# Design review: a nanobody against 4a-hydroxytetrahydrobiopterin dehydratase

A protein surface made largely of alanine and other nonpolar residues gives a binder few polar side chains to pair with. The binder has to cover it closely while finding hydrogen-bond partners among the scattered polar groups and exposed backbone. That is the problem at this site on 4a-hydroxytetrahydrobiopterin dehydratase from Myxococcia, where helical surface adjoins a C-terminal loop.

Target sequence: MSVSQLHVDHWARVSREGTAVLSRTFTFPDWKTALAFVNAAGAVADAQDHHPLVELTWGRVTLFVWTHDEGGVGPRDVALCHAINALSPA

Starting nanobody (VHH, 125 residues): QVQLQESGGGTVQPGGSLKLSCSAAPETDLIFYSVGWFRQAPGQEREFVAGIISFSGRTYYADSVKGRFTISRDNAMNAVYLQMNSVKAEDTAVYYCAAASDVLKLRDPNDYDYWGQGTQVTVSS

A model of the two together, with the target as the first chain:
């Protein structure tokens, strides 16, 4: 799968500790709203048996998605990102 | 247990407007839930009307109410509302609010964990 085939709207390809990952930062008005988003994203991840790295701070969540065994971005990463996009405002 | 309370039902003329409210006790923060409105006319099954993911504000509507009804939330008041405009006779039903912890399963009443007692809306001349 080419790099162009792994694009997901609103997610950036970045390098993290030498590994290509998909990343998106979400902002919220407060801690509790950000936490509610993390909880919903976690449920989506569990349903797909594929989980992001989550950085949560007051009003801000950054997710990093990649496939550990592949050392980069694969189809399951793209699928998870699409499902998480459905949680955000249109 | 999540306890939901609907209010705002009543009689309204065709073409008129009505606003329904759904609130929860303070110990239940609706921000962690999706909230849906359903309705049931005599002899019919409950049908989906509208839903909202409380933390994001993302909304969903049945085709029969798009452009006429608006779902909204007020997280500070721990409440969700259904603004019903341009009402029709076929909108006559008992309206229920419901809450689900699985926020992506919005349209099927079987996916909702908690239900209010319902409020009657009657559209009549």
């Amino acid at each position: 799968m080419s790099v162009s085939q792994l694009h997901v709207d609103h997610w950036a390809r970045v390098s993290r500790e030498g590994t290509a990952v998909l990343s998106r930062t979400f902002t919220f008005p407060d801690w509790k709203t950000a936490l509610a988003f993390v909880n919903a994203a976690g449920a989506v991840a569990d349903a797909q048996d594929h989980h992001p790295l989550v950085e949560l701070t007051w009003g801000r969540v950054t997710l990093f998605v990649w496939t550990h065994d592949e050392g980069g971005v694969g189809p399951r990463d793209v699928a998870l990102c699409h499902a998480i996009n459905a949680l955000s405002p249109a | 247990q999540v306890q939901l309370q609907e209010s705002g039902g009543g009689t309204v003329q065709p073409g008129g407007s009505l606003k329904l409210s759904c609130s929860a006790a303070p110990e239940t923060d609706l921000i962690f839930y999706s909230v849906g409105w359903f309705r049931q006319a005599p002899g019919q099954e409950r049908e989906f009307v509208a839903g909202i993911i409380s933390f994001s504000g993302r909304t969903y509507y049945a085709d029969s109410v798009k452009g006429r009804f608006t779902i909204s939330r007020d997280n500070a008041m721990n409440a969700v509302y259904l603004q019903m405009n341009s009402v029709k006779a076929e909108d006559t039903a008992v309206y229920y609010c419901a809450a689900a912890s699985d926020v992506l399963k919005l349209r099927d009443p079987n996916d909702y964990d908690y239900w209010g007692q319902g409020t009657q809306v009657t559209v009549s001349s």

Every structure and binding outcome here is computed, and none is measured. Residues are numbered sequentially along each chain, without an antibody numbering scheme.

In the starting model, the binder's CDR1 (D29, I31, F32) meets the target helix between K32 and A36. CDR2 places F55 farther along that helix, with S56 and R58 at the target's C-terminal end, and CDR3 contributes L104. Each mutant is built on the working design, the best so far, and compared with it.

## S56L

The binder's S56, in CDR2, hydrogen-bonds to the backbone of target L87 and rests against S88 and P89. With leucine here, predicted binding is weaker. The model no longer settles on a reliable pose. Leucine adds bulk and has no side-chain hydrogen-bonding group, either of which could suit this spot badly. Serine stays.

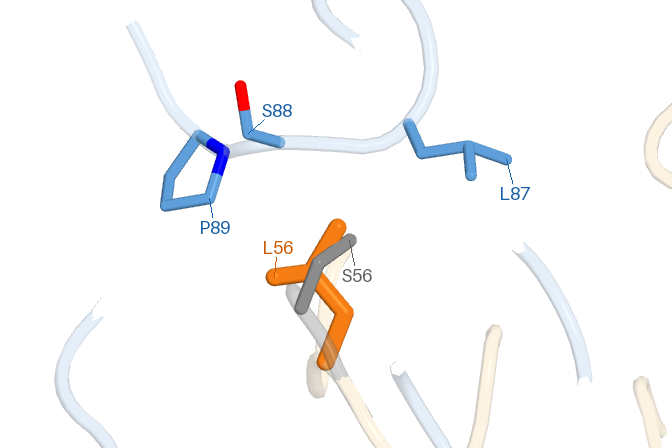
S56L beside target L87, S88 and P89, with the old side chain in gray, the new one in orange and target residues in blue. Throughout, dashed lines are the polar contacts of just the one model drawn; only those that persist from model to model count as bonds in the text.

## L104F

In CDR3, the binder's L104 lies against target A86 and L87. Phenylalanine makes a poorer predicted binder. The ring contacts target V44 and gives up both of leucine's partners, suggesting that the larger, flatter side chain cannot sit in the same place. Leucine is retained.

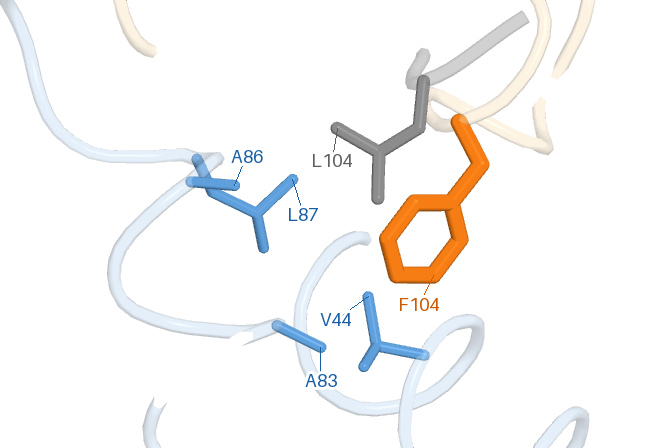
L104F with target V44, A83, A86 and L87.

## S56R

Arginine replaces the binder serine that bonds to the backbone of target L87. The predicted effect is strongly negative, and the binder cannot be placed with confidence. Arginine can donate hydrogen bonds, but its charged group sits at the end of a long chain and probably overshoots so close a partner. The mutation is dropped.

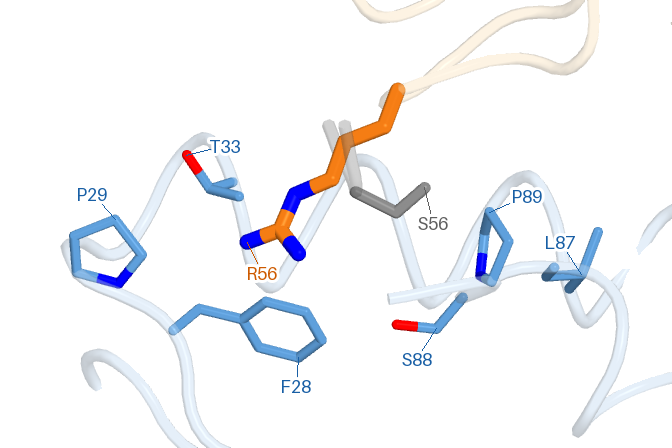
S56R among target F28, P29, T33, L87, S88 and P89.

## S56N

The same binder serine, with its bond to target L87 and its contacts with S88 and P89, becomes asparagine. This is predicted to boost binding. N56 keeps the backbone hydrogen bond, though it loses the packing on S88 and P89. CDR3 also adjusts: binder V103 gains contact with target A40, while L104 leaves target L87. A short polar amide plausibly preserves the bond while letting the binder sit a little differently. S56N enters the working design.

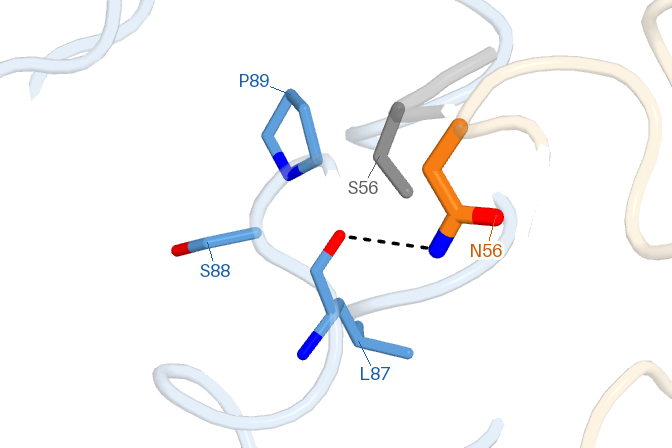
S56N next to target L87, S88 and P89.

## D29E/Y112M

The binder's D29, in CDR1, forms a salt bridge with target K32, whereas Y112, in CDR3, has no steady target contact. The double mutant is a better predicted binder. E29 keeps the salt bridge and also packs against the lysine, as its extra methylene might allow. M112 remains off the interface. The glutamate offers the more visible explanation, but the mutations arrive together and neither can be given the credit. Both are carried forward.

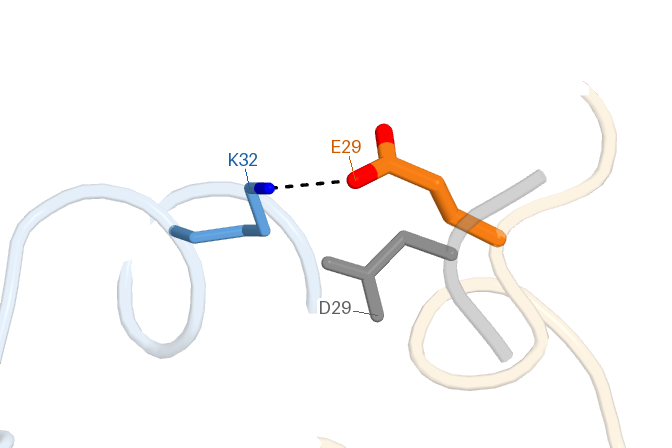
D29E with target K32.

## R58D

In the working design, R58 of the binder's CDR2 hydrogen-bonds to the backbone of target A86 and S88. Aspartate is predicted to diminish binding. D58 only grazes A86, and binder I31 loses its contact with target T33. Backbone carbonyls near the end of a helix generally welcome a positively charged donor, and a short acid probably lacks both the reach and the chemistry. Arginine stays.

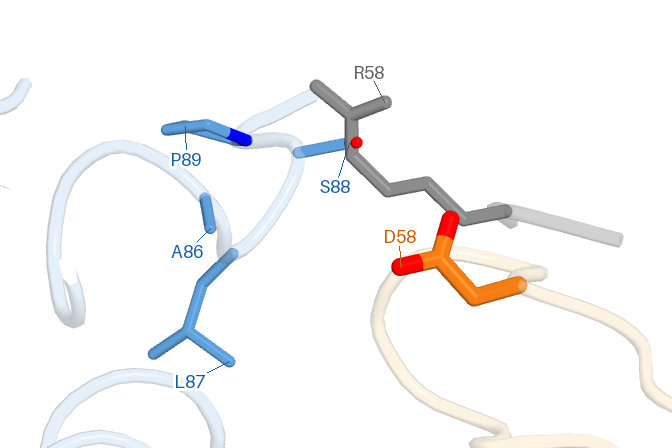
R58D near target A86, L87, S88 and P89.

## L104G

The binder's L104 now rests on target V44, and glycine removes its side chain altogether. Predicted binding is much weaker. G104 makes only a glancing contact with target P89, in an altered pose. Lost nonpolar packing is a likely cause, perhaps compounded by a more flexible CDR3. The working design keeps leucine.

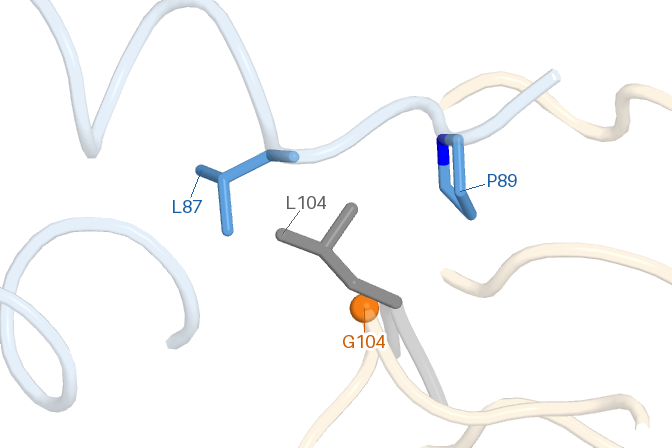
L104G with target L87 and P89, the old binder laid onto the new pose.

## I31E

I31, in the binder's CDR1, packs against target K32 and T33. Glutamate gives a far poorer predicted binder, for which no dependable pose emerges. A nearby lysine might seem to invite an acid, but binder E29 already pairs with it. Position 31 appears to supply nonpolar packing, and a carboxylate there would be costly to strip of water. Isoleucine is kept.

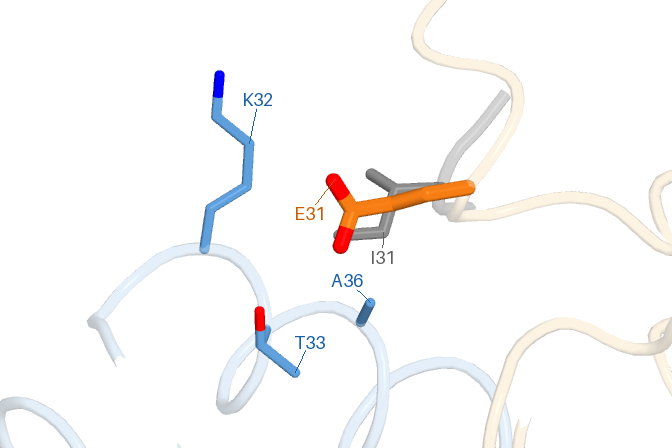
I31E with target K32, T33 and A36, the mutant laid onto the earlier design's pose.

## F32Y

The binder's F32, also in CDR1, lies across target K32, L35 and A36, with a backbone hydrogen bond to target N39. Tyrosine adds just a hydroxyl, and the predicted effect is sharply negative. The model loses confidence in the complex. One reading is that the ring fits too closely to accommodate a polar extension at its tip. The mutant is set aside.

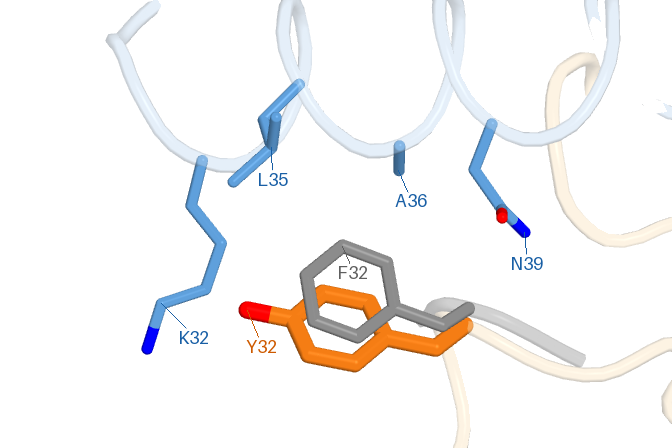
F32Y with target K32, L35, A36 and N39, the mutant laid onto the earlier design's pose.

## N56I

Isoleucine replaces binder N56, which hydrogen-bonds to the backbone of target L87. This is predicted to diminish binding greatly. I56 packs on target L87 and S88, but the hydrogen bond is gone. As with leucine earlier, nonpolar bulk seems a poor substitute for a polar partner to this backbone. Asparagine remains.

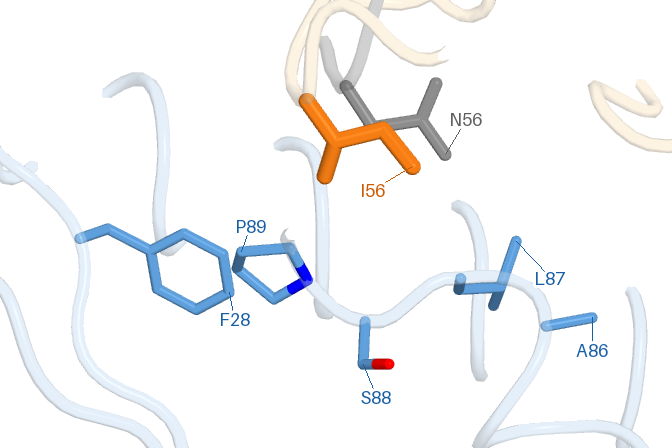
N56I among target F28, A86, L87, S88 and P89.

## N56Y/V103L

This mutant changes binder N56, bonded to the backbone of target L87, together with CDR3's V103, which touches target A40. Predicted binding is far weaker, and the pose becomes uncertain. Tyrosine would fit the pattern of large residues faring badly at position 56, but leucine could also crowd position 103, and the two effects cannot be separated. Neither mutation is kept.

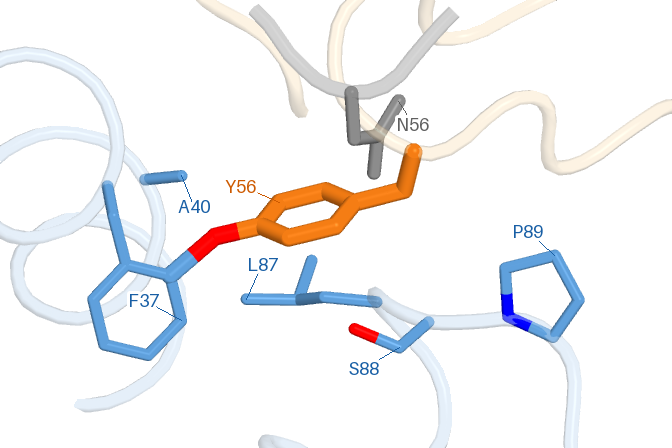
N56Y with target F37, A40, L87, S88 and P89.

## F55R

F55, in the binder's CDR2, covers target A36, F37 and A40. With arginine, the mutant is a much poorer predicted binder and has no trustworthy pose. Those target side chains are all nonpolar, so the mutation probably trades a well-matched ring for a charge that the patch cannot compensate. Phenylalanine stays.

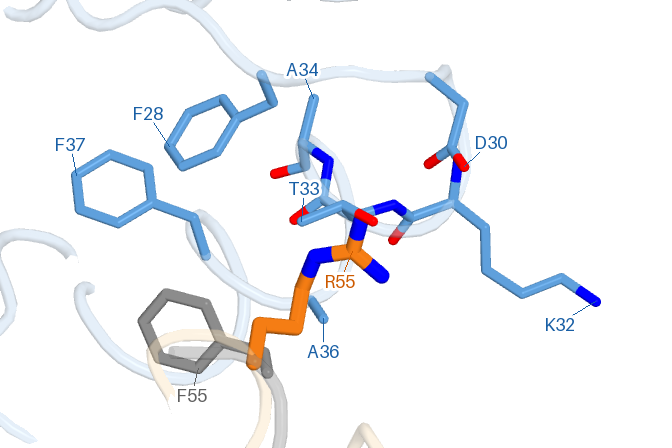
F55R with nearby target residues including T33, A36 and F37, the mutant laid onto the earlier design's pose.

## E29D/F32M

Binder E29 packs on target K32 and forms a salt bridge with it, while binder F32 spans target K32, L35 and A36 and bonds through the backbone to N39. The predicted effect of changing both is negative. D29 keeps only the salt bridge, and M32 contacts target L35, A36 and N39. Binder I31 also loses target K32, although binder S101 gains a backbone hydrogen bond to N39. Reduced packing around the lysine may explain the result, and either mutation could contribute. Both are discarded.

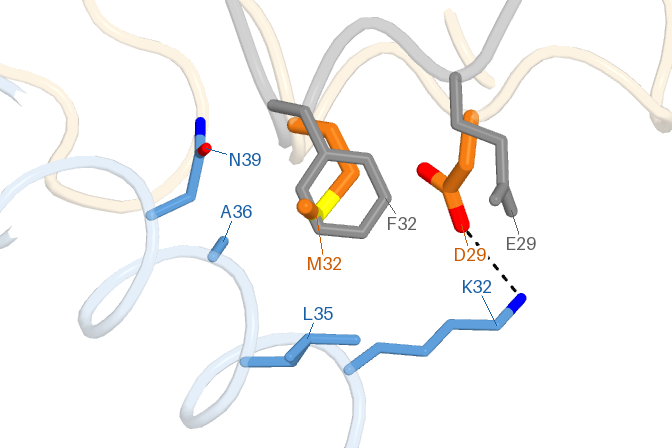
E29D/F32M with target K32, L35, A36 and N39.

## D102N

D102, in the binder's CDR3, just brushes target A43. Its neutral counterpart, asparagine, is predicted to boost binding. N102 makes the same marginal contact, so the contacts do not explain the gain. Removing a charge beside a nonpolar surface may help, but that is conjecture. D102N joins the working design.

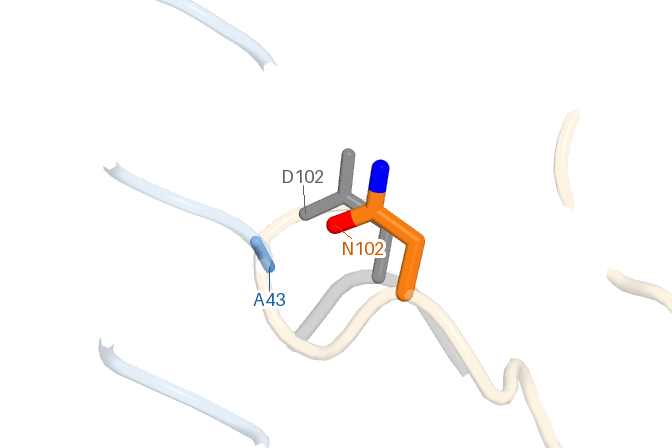
D102N near target A43.

## S54W

The binder's S54 sits in CDR2 next to F55 and has no steady contact with the target. With tryptophan, predicted binding is stronger. W54 makes no steady contact either, leaving the improvement unexplained at the interface. The ring might influence the shape of its own loop. S54W is carried forward.

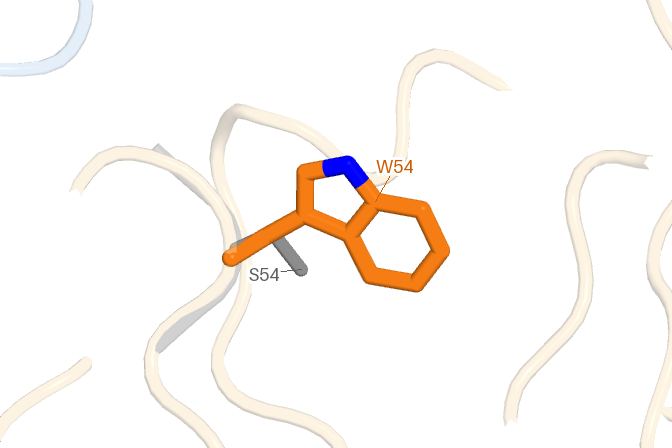
S54W, with no target residue close enough to be drawn.

## L104F in the updated working design

Binder L104 now packs on target A43 and V44, so phenylalanine meets a different setting than before. The predicted effect is strongly negative. F104 keeps both contacts and adds target L87, a reminder that touching more of the target need not mean fitting it better. The contacts alone do not account for the loss, though the rigid ring may strain the placement of CDR3. Leucine stays.

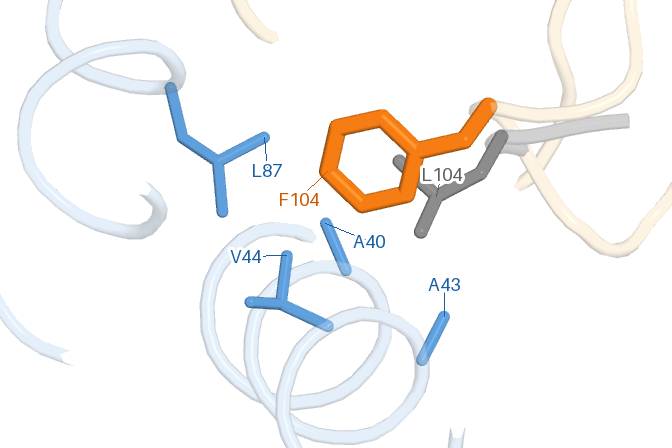
L104F with target A40, A43, V44 and L87.

## E29D/F32L

Binder E29 again supplies packing and a salt bridge at target K32, and binder F32 covers target K32, L35 and A36. Aspartate and leucine together give a far poorer predicted binder. D29 retains the salt bridge without the packing, while L32 touches target A36 and N39 but neither K32 nor L35. CDR1 appears to cover this end of the helix less well, though this pair alone cannot apportion the loss. Neither mutation is adopted.

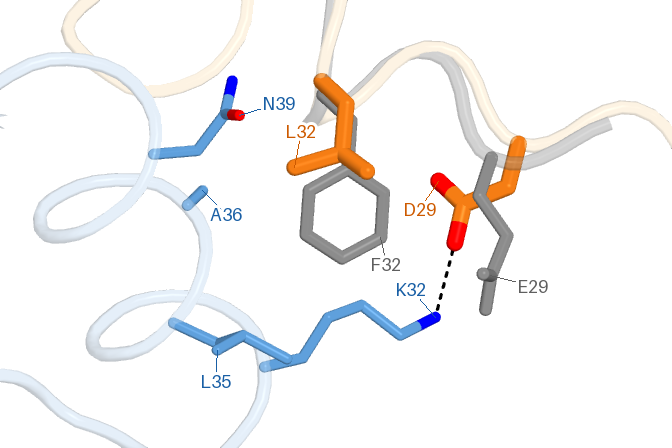
E29D/F32L with target K32, L35, A36 and N39.

## F55N

Asparagine replaces the binder ring that lies over target A36, F37 and A40. This is predicted to diminish binding severely, and the model finds no convincing placement. Since a neutral amide fares badly just as arginine does, the likely common cause is the loss of a broad nonpolar face. F55 is retained.

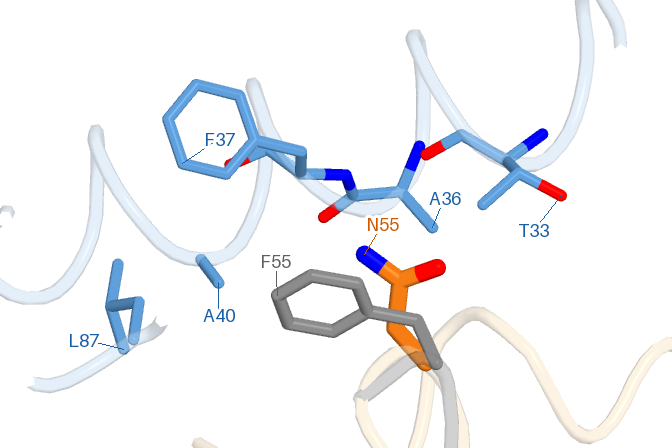
F55N with target T33, A36, F37, A40 and L87, the mutant laid onto the earlier design's pose.

## F32L

Here binder F32, which contacts target K32, L35 and A36, becomes leucine while E29 stays in place. Predicted binding is much weaker. L32 reaches only target A36. F32L is therefore enough to cause a large loss without E29D, suggesting that this position needs the shape and breadth of the ring as well as its nonpolar character. The working design is unchanged.

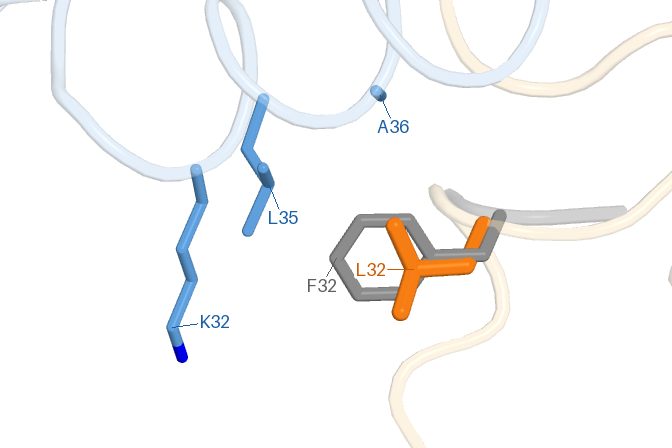
F32L with target K32, L35 and A36.

## The resulting design

The best design overall carries D29E/S54W/S56N/D102N/Y112M. It is a far better predicted binder than the starting nanobody, and its interface is modelled with confidence.

Final sequence: QVQLQESGGGTVQPGGSLKLSCSAAPETELIFYSVGWFRQAPGQEREFVAGIIWFNGRTYYADSVKGRFTISRDNAMNAVYLQMNSVKAEDTAVYYCAAASNVLKLRDPNDMDYWGQGTQVTVSS

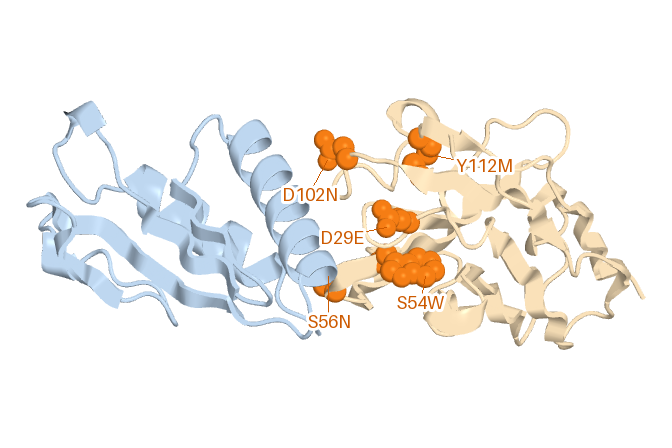
The whole final complex, with the target in pale blue, the binder in pale orange and side chains that differ from the start as orange spheres.

## What this target wants from a binder

The predictions favor close nonpolar coverage of the target helix running from K32 to V44. Phenylalanine is preferred at binder position 32, over target K32, L35 and A36, and at position 55, over target A36, F37 and A40. Binder I31 adds packing on target K32, T33 and A36. In CDR3, V103 meets target A40 and L104 meets A43 and V44, with leucine outperforming both glycine and phenylalanine.

Around that core, the predictions favor a few well-placed polar groups. Binder position 56 suits a short hydrogen-bonding side chain for the backbone of target L87, with asparagine ahead of serine. Binder R58 bonds to the backbone of target A86 and S88 and rests on A90. An acid at binder position 29 pairs with target K32, although glutamate's apparent advantage over aspartate is never tested alone. Binder N102 and W54 are also favored, for reasons their contacts do not reveal, while M112 has no separate evidence.

The models argue against an acid at binder position 31 or 58, polar or charged replacements at 55, and long or nonpolar side chains at 56. They also discourage seemingly conservative swaps at 32 and 104, where shape appears to matter as much as chemical class.